An antibody Fv against a bacterial thioredoxin domain-containing protein

Target sequence: MAFPVLDQFRFHHVLAETPGTALVMFTSEGCGSCGHWKRVLTEYQARHPDLAIFEVDAGHDLALAREFHVFHLPALFLFHNGQFHASVQSEAHLERLRAAIAHALAQPAQEAP

Starting Fv sequence: VH: EVQLQQSGAELVKAGASVKLSCPASGLTLSGHVMHWVKQRPEQGLEWIGRIDPYDRETKFDPKFQGKATITADTSSNTAYLQLSSLTSEDTAVYYCARQADTSMDYWGQGTTLTVSS VL: DIQMTQSSSSFSVSLGDRVTITCKATEDLSFFLAWYQQKPGSAPRLLISGVTTLQTGVPSRFSGSGSGKDYTLSITSLQTEDVATYYCQQNKKSPLTFGGGTKLEIK

Predicted complex (target, then binder):
Amino acid sequence: MAFPVLDQFRFHHVLAETPGTALVMFTSEGCGSCGHWKRVLTEYQARHPDLAIFEVDAGHDLALAREFHVFHLPALFLFHNGQFHASVQSEAHLERLRAAIAHALAQPAQEAP
Amino acid sequence: EVQLQQSGAELVKAGASVKLSCPASGLTLSGHVMHWVKQRPEQGLEWIGRIDPYDRETKFDPKFQGKATITADTSSNTAYLQLSSLTSEDTAVYYCARQADTSMDYWGQGTTLTVSS
Amino acid sequence: DIQMTQSSSSFSVSLGDRVTITCKATEDLSFFLAWYQQKPGSAPRLLISGVTTLQTGVPSRFSGSGSGKDYTLSITSLQTEDVATYYCQQNKKSPLTFGGGTKLEIK
């Protein structure tokens, strides 16, 4: 299953218009763990259908990768009600991801990179 | 601990095919992109191609299209490289490597292939 | 295809030297650049990923830098075990490509 891909031209306005919580995953053609992450996120979204999930191709969209200071993949970022909220660090497991998202949302929004 | 314990040296006649194996331990193959890299004697590294275990998608350097086939068998936790229509230019060491993030962090010890006439 | 050029195929070095190895790409790599060390008879070893990220177990005398098309691997205070061939590699797009290698040789 594929998630909608955002490029530098659509990223900011699509996310600004996305209500609730959105997770953005930066990936690339050669990302070693991104296949496993996509499987985990597919199952996660089935259990949490209110979470919007988007991809950014970091190998194609260098400007976005640079803006978010992405230097390893995958990179995960949360947006909440159209605004950047947090960088997320998690193992690729359903409960670990749920806990990481819940923890991040309980904290004040981080400053956007 | 992660190990990629490649098959032993091969001596094969020109025109034949060979299938090199890369059994993995300490990792589950299906979760990791696997690469094959060629190194001819006293020469640099050449990327052959890779397999993404998520969708079994392969990609190759155009130089190896039609020469190389990359497969993986999740039941044996093994990646394979098959080379066809062997010539002396195929004499080399062949490495398998796991990709982490964007880079190849674990490498097998290499399999030496010698193609004889 | 992205071509990777390492301008020197070899350096003569002395123990304790500061060594700088350069790598040039034909297009902007962003963070999609890695450095590998290879000793004779052995597989390559990943030293640095993402231009600057030192891998676990790699001595801190190694560092990476660069941006755009130009990248550098530095070794401060060269040790005997650092005598090897060093390769840069782009992993931005297929086909993945390596530089030609830079071999360090003791004077």

The site takes in the target's S28–G32 loop, helix residues from S33 to R39, a stretch from A58 to R66, and the V70–L73 loop. At the start, the heavy chain (HC) lies over G32 and reaches R39 and L73, while the light chain (LC) covers L62 and its surroundings. Binder residues carry an HC or LC prefix, and all others belong to the target. Numbering is sequential along each chain and follows no antibody scheme.

No binder here has been made or assayed; all structures and binding effects are predictions. Each step is compared with the parent, the best design up to that point.

Step 1 combines HC D101L with LC D28Y, LC S30N and LC K92T. Predicted binding is greatly reduced, and the model finds no reliable pose. In the parent, HC D101 in CDR-H3 hydrogen bonds to the L73 backbone, rests against H72 and pairs its own backbone with that of G32. LC D28 forms a salt bridge with R66, and all three LC positions touch L62. Leucine cannot make the side-chain hydrogen bond, nor tyrosine the salt bridge, but the blame cannot be divided among the mutations.

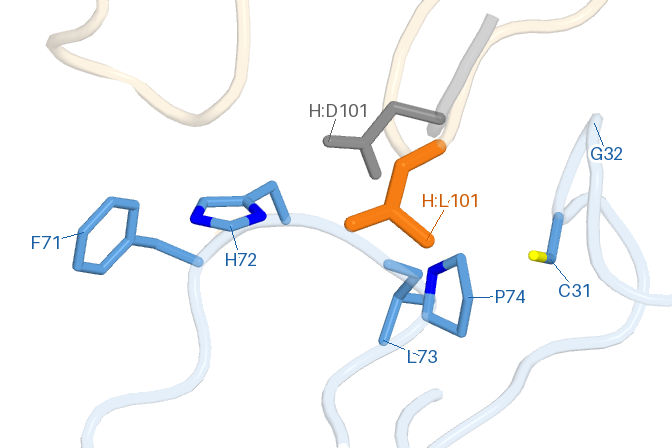
HC D101L laid onto the parent's pose near G32, H72 and L73, with the old side chain gray, the new one orange and target residues blue. In every panel, a dashed line is a polar contact in that particular model; a bond that most other predictions lack is treated as absent in the text.

Step 2 makes LC F31H alone, and predicted binding is sharply reduced. The parent's phenylalanine, in CDR-L1, lies against V70, F71 and L73, whereas the variant has no dependable pose. Histidine keeps a ring but is smaller and more polar, which probably suits this hydrophobic patch poorly.

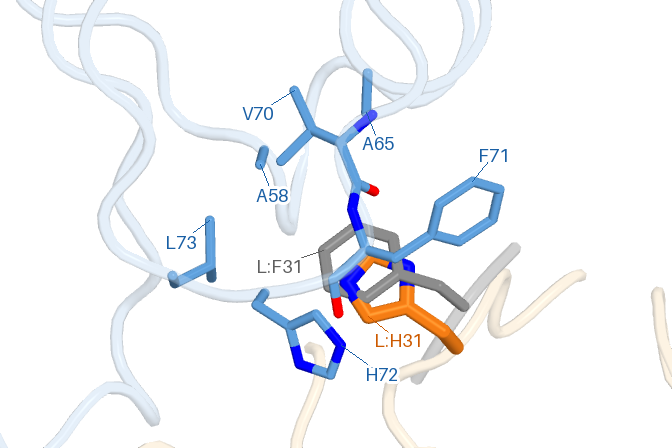
LC F31H beside V70, F71, H72 and L73.

In step 3, HC G31R improves predicted binding. The glycine in CDR-H1 only grazes G32 and S33, while arginine is long enough to lie against H36. HC Y54 also gains a hydrogen bond to the M1 backbone. The benefit plausibly comes from covering helix surface that glycine cannot reach. HC G31R is carried forward.

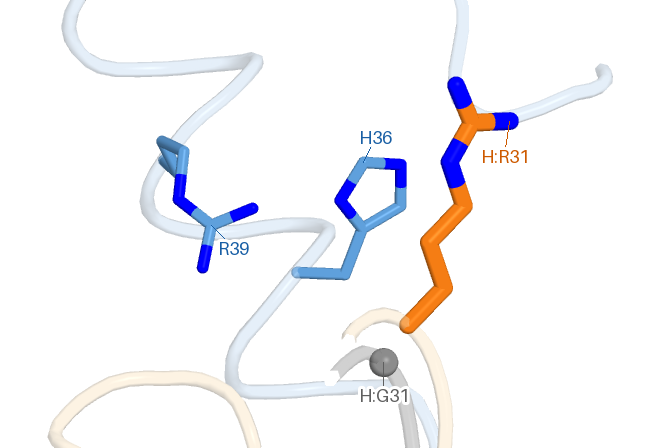
HC G31R with H36 and R39.

Step 4 is HC D101Q, which greatly reduces predicted binding. The parent's contacts with G32, H72 and L73 give way to an uncertain pose. Glutamine can still hydrogen bond, but it is longer and neutral. This suggests that the position depends on a short carboxylate placed to accept a bond from the L73 backbone.

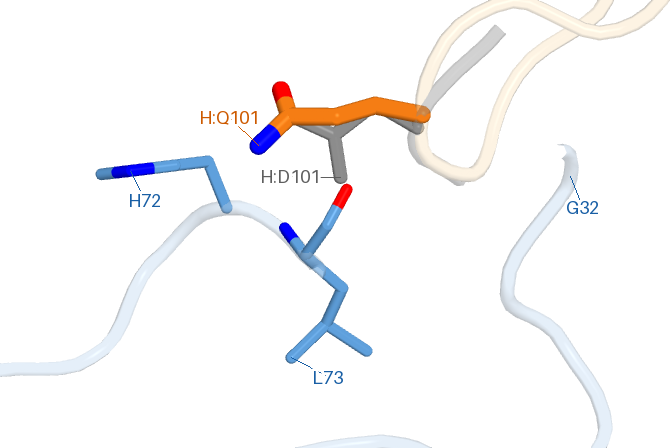
HC D101Q laid onto the parent's pose, with G32, H72 and L73.

Step 5 makes HC Q99N, and predicted binding is reduced. The glutamine in CDR-H3 hydrogen bonds to the G30 backbone and sits against G32, while asparagine, one carbon shorter, only brushes the loop. The backbone bond from HC V33 to G32 and the bond from LC N91 to G30 also disappear. In this parent, the shorter amide seems to loosen the hold on the whole loop.

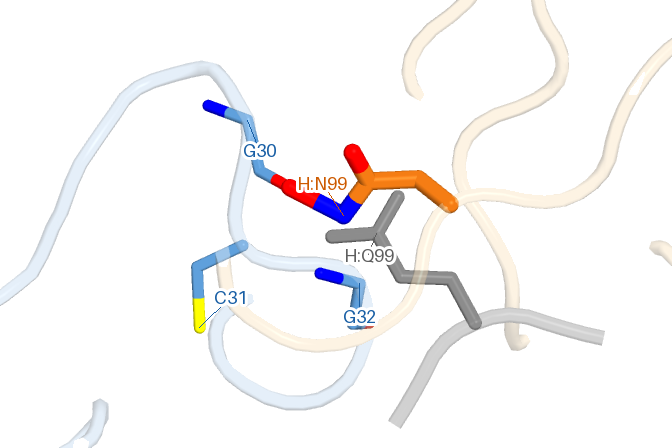
HC Q99N next to G30, C31 and G32.

Step 6 brings together HC R31K, HC D52G, HC D101G and LC F32L. Predicted binding is greatly reduced, with no reliable pose. In the parent, HC R31 touches H36, HC D52 is at the edge of G35, and LC F32 fits among S28, A58, G59 and L73. Given step 4, removing the aspartate at HC 101 could be enough, though the other mutations may contribute.

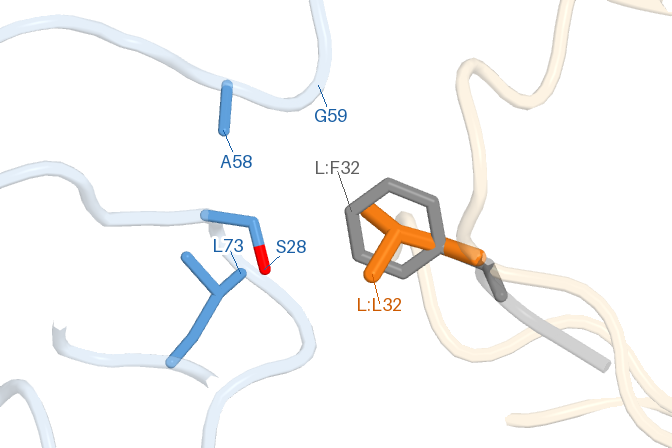
LC F32L among S28, A58, G59 and L73.

With HC S103A, LC S30G and LC T53N in step 7, predicted binding is improved. LC N53 in CDR-L2 hydrogen bonds to the F71 backbone, where threonine only skims that residue. Glycine at LC 30 gives up most of the serine's contact with L62, which LC F32 now reaches. HC 103 has no consistent contact before or after. The new bond is a plausible source of the gain, but no mutation is isolated. All three enter the parent.

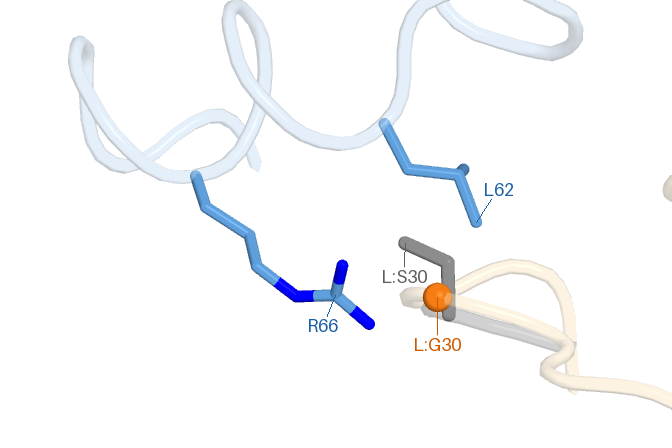
LC S30G near L62 and R66.

Step 8 combines HC R31I, HC A100S, HC D101S and LC F31G, and the result is a large reduction in predicted binding. The model cannot place the variant with confidence. The parent has HC R31 on H36 and the HC A100 backbone bonded to S33. The variant also lacks the HC D101 carboxylate and the LC F31 ring, both beside L73 and both sensitive when changed alone, so it reveals little about the other two positions.

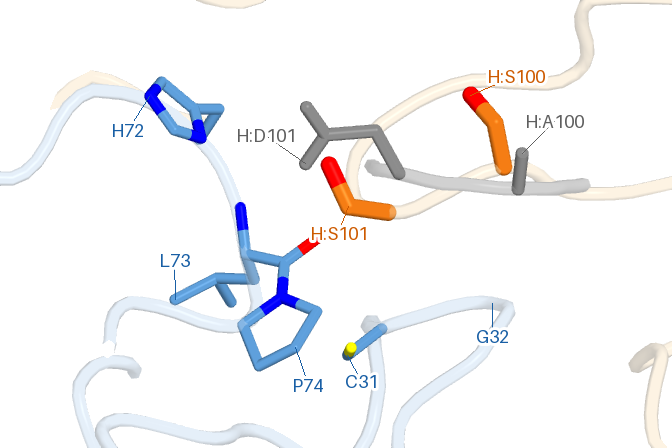
HC D101S and HC A100S laid onto the parent's pose, near C31, G32, H72 and L73.

In step 9, HC S30A leaves predicted binding essentially unchanged. The backbone of this CDR-H1 serine hydrogen bonds to R39, and the alanine makes only a glancing contact there. That bond appears to contribute little. The parent keeps serine.

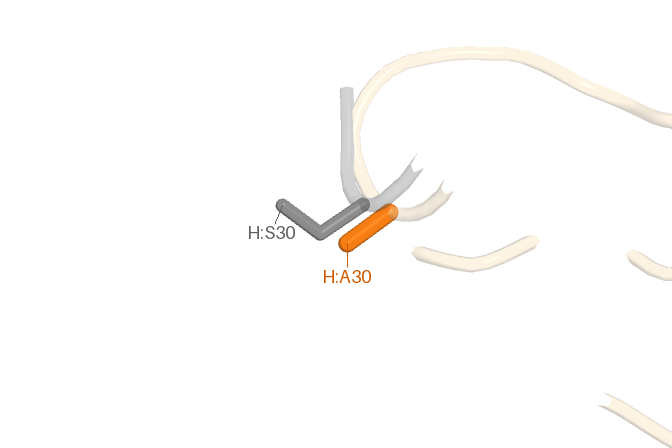
HC S30A, with no target residue close enough to be drawn.

Step 10 is LC K93Y, and predicted binding is about the same. The lysine in CDR-L3 is only just in touch with E29, while tyrosine hydrogen bonds to the G59 backbone. A bond at the rim may do little more than replace one to water. The mutation is not kept.

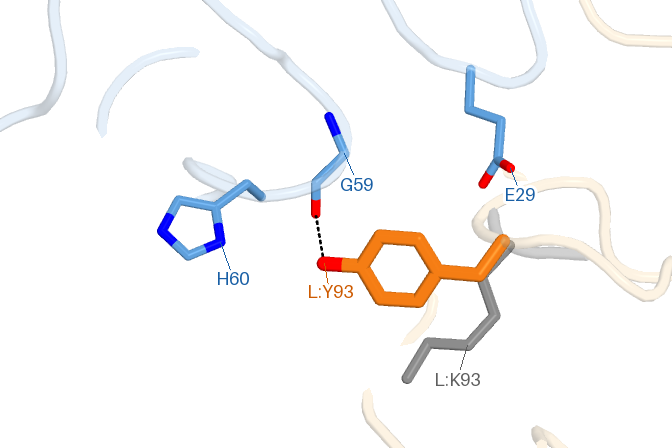
LC K93Y with E29, G59 and H60.

In step 11, LC F32Y reduces predicted binding. Tyrosine adds a hydrogen bond to the V70 backbone but loses the phenylalanine's packing against S28 and G59. Elsewhere, HC D52 gains a salt bridge with R39, HC D101 bonds to H72, and LC F31 trades H72 for R66, while HC Y54 leaves G35 and K38. The hydroxyl seems to shift a well-seated ring, at a cost the new polar contacts do not repay.

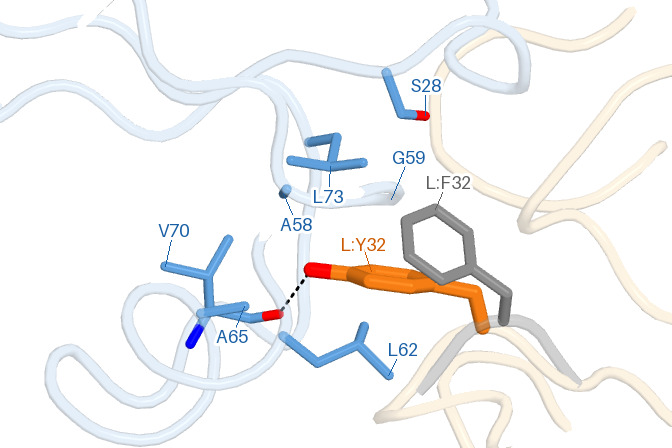
LC F32Y among S28, A58, G59, L62, V70 and L73.

Step 12 makes HC K59Q with LC F31V, LC G50S and LC N53S. Predicted binding is greatly reduced. Valine at LC 31 touches only F71, where phenylalanine spans A58 and V70 through L73. HC Q59 loses the lysine's salt bridge with E29, and LC F32 and HC Y54 both lose packing. Several polar contacts appear, including LC S50 to the F71 backbone and LC S53 to H72. The missing ring is a likely cause of the drop, although it is not tested separately here.

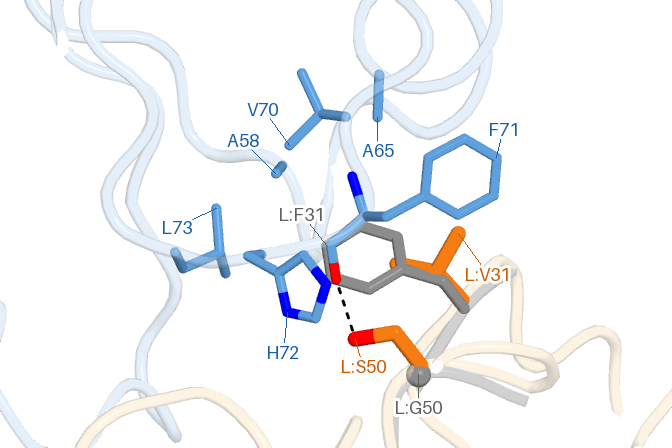
LC F31V and LC G50S near A58, V70, F71, H72 and L73.

For step 13, the mutations are HC D101T, LC F31Y and LC S94R. Predicted binding is again much reduced, and no trustworthy pose emerges. In the parent, the LC S94 backbone bonds to E29, and the other two residues hold the V70–L73 loop. Threonine lacks the carboxylate and tyrosine brings a hydroxyl to a hydrophobic patch, but their effects cannot be separated from that of the arginine.

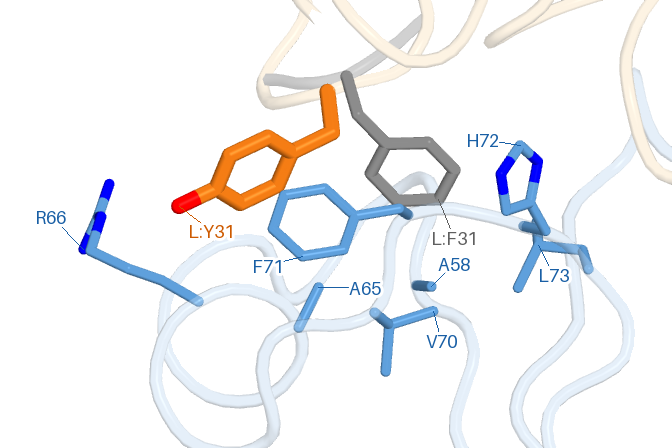
LC F31Y with A58, R66, V70, F71 and L73.

Step 14 returns to HC Q99N, now on the parent carrying the step 7 mutations. Predicted binding is improved. This time asparagine keeps both the hydrogen bond to the G30 backbone and the packing on G32, and the only loss is HC Y54 against K38. The contacts do not explain why it outperforms glutamine. The contrast with step 5 suggests that the shorter amide's fit depends on the rest of the binder. HC Q99N is carried forward.

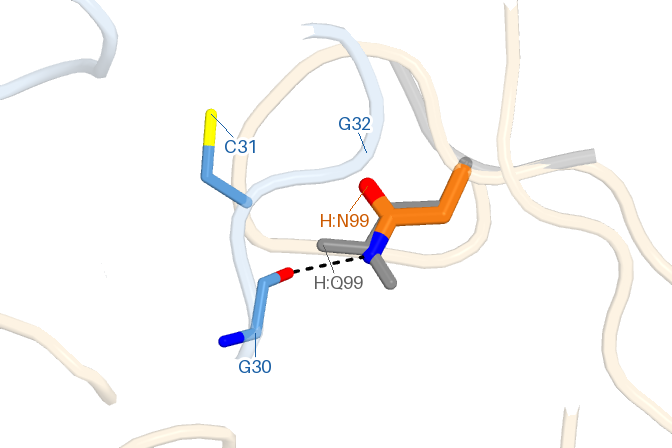
HC Q99N beside G30, C31 and G32.

Step 15 applies HC S30A to the new parent, and predicted binding is effectively unchanged. The backbone bond to R39 goes and alanine makes no lasting contact, which again suggests that the bond is dispensable. Serine stays.

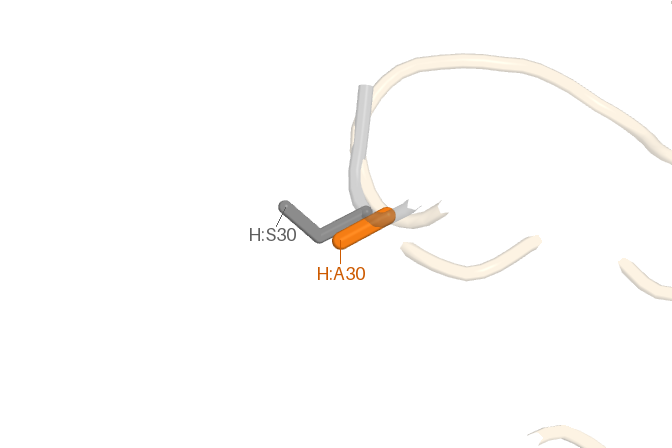
HC S30A, with no target residue within drawing range.

HC R56D, in step 16, makes no clear difference to predicted binding. Neither residue at this CDR-H2 position is in steady contact with the target, which is probably why even a charge reversal is tolerated. The parent is retained.

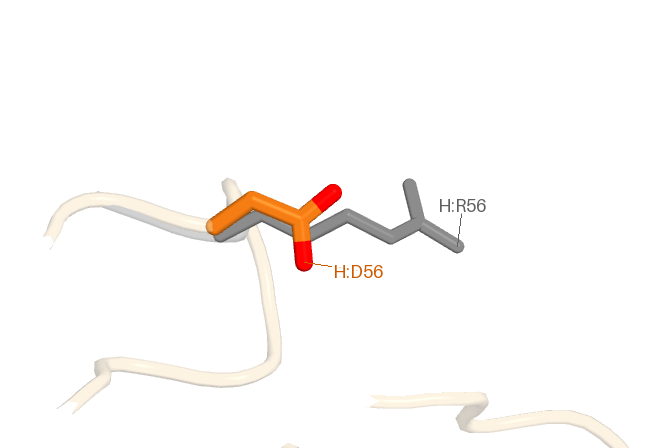
HC R56D, with no target residue near enough to show.

Step 17 repeats LC F32Y on the current parent, and predicted binding is reduced. Tyrosine again bonds to the V70 backbone and loses S28, though it keeps G59. LC F31 picks up R66 and H69, but both it and HC D101 lose their packing on L73, and LC N53 loses its bond to F71. As in step 11, accommodating the hydroxyl appears to disturb neighbouring contacts.

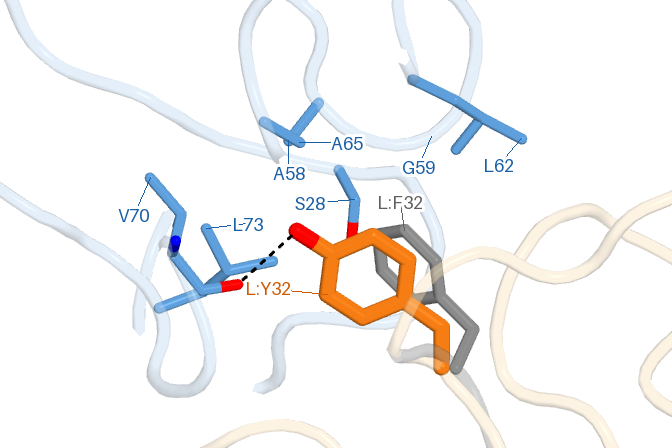
LC F32Y with S28, G59, L62, V70 and L73.

Step 18 combines HC H32Y, HC E57D, LC L29I and LC T52S. Predicted binding is improved. Tyrosine at HC 32 in CDR-H1 packs against S33, where histidine only grazes G32 and S33, and LC F31 gains contact with A58. LC 29 stays at the margin of L62, while HC 57 and LC 52 have no steady contact. The larger ring is a plausible contributor, but the credit belongs to the set, and all four are kept.

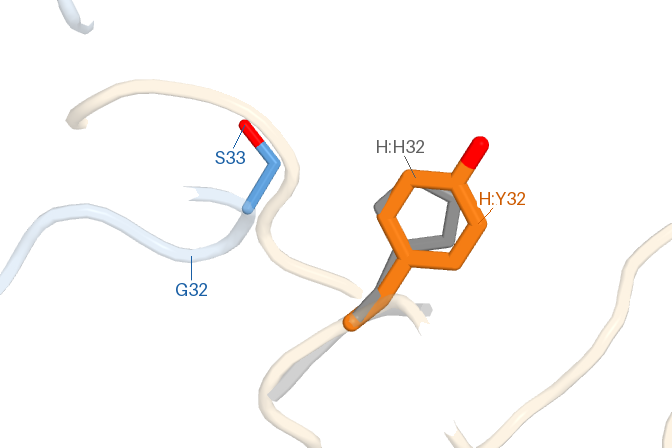
HC H32Y next to G32 and S33.

The step 18 design is the best overall, with a confidently modelled interface and predicted binding greatly improved over the start. It carries HC G31R, H32Y, E57D, Q99N and S103A, together with LC L29I, S30G, T52S and T53N.

Final Fv sequence: VH: EVQLQQSGAELVKAGASVKLSCPASGLTLSRYVMHWVKQRPEQGLEWIGRIDPYDRDTKFDPKFQGKATITADTSSNTAYLQLSSLTSEDTAVYYCARNADTAMDYWGQGTTLTVSS VL: DIQMTQSSSSFSVSLGDRVTITCKATEDIGFFLAWYQQKPGSAPRLLISGVSNLQTGVPSRFSGSGSGKDYTLSITSLQTEDVATYYCQQNKKSPLTFGGGTKLEIK

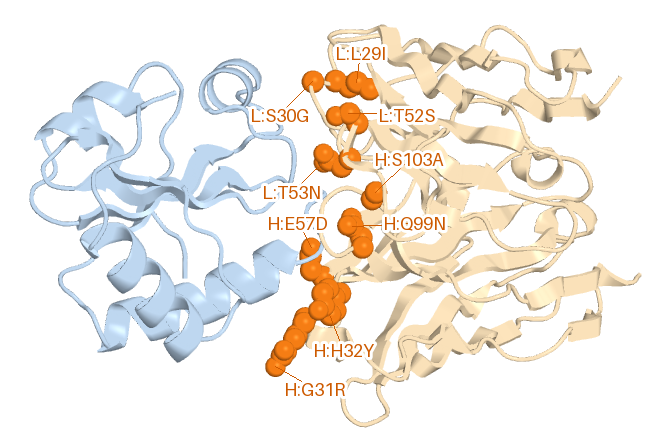
The whole final complex, with the target pale blue, the binder pale orange and side chains that differ from the start as orange spheres.

The predictions favor a binder that surrounds L73 with a short acidic side chain and nonpolar rings. That means aspartate at HC 101, bonded to the L73 backbone, phenylalanine at LC 31 against V70, F71 and L73, and phenylalanine at LC 32 against S28, A58, G59, L62 and L73. On the G30–G32 loop they favor an amide at HC 99 that reaches the G30 backbone, with asparagine preferred only in the later parent.

Around this core, the modelled gains come with arginine at HC 31 against H36 and, as parts of combined changes, tyrosine at HC 32 against S33 and asparagine at LC 53 bonded to the F71 backbone. The salt bridges from LC D28 to R66 and HC K59 to E29 are present in the best design, but neither is tested alone. HC 30, HC 56 and LC 93 tolerate the substitutions tried.

The predictions argue against replacing HC D101, making LC F31 smaller or more polar, or adding a hydroxyl to LC F32. On this surface, extra hydrogen bonds are not expected to help when they come at the expense of aromatic packing.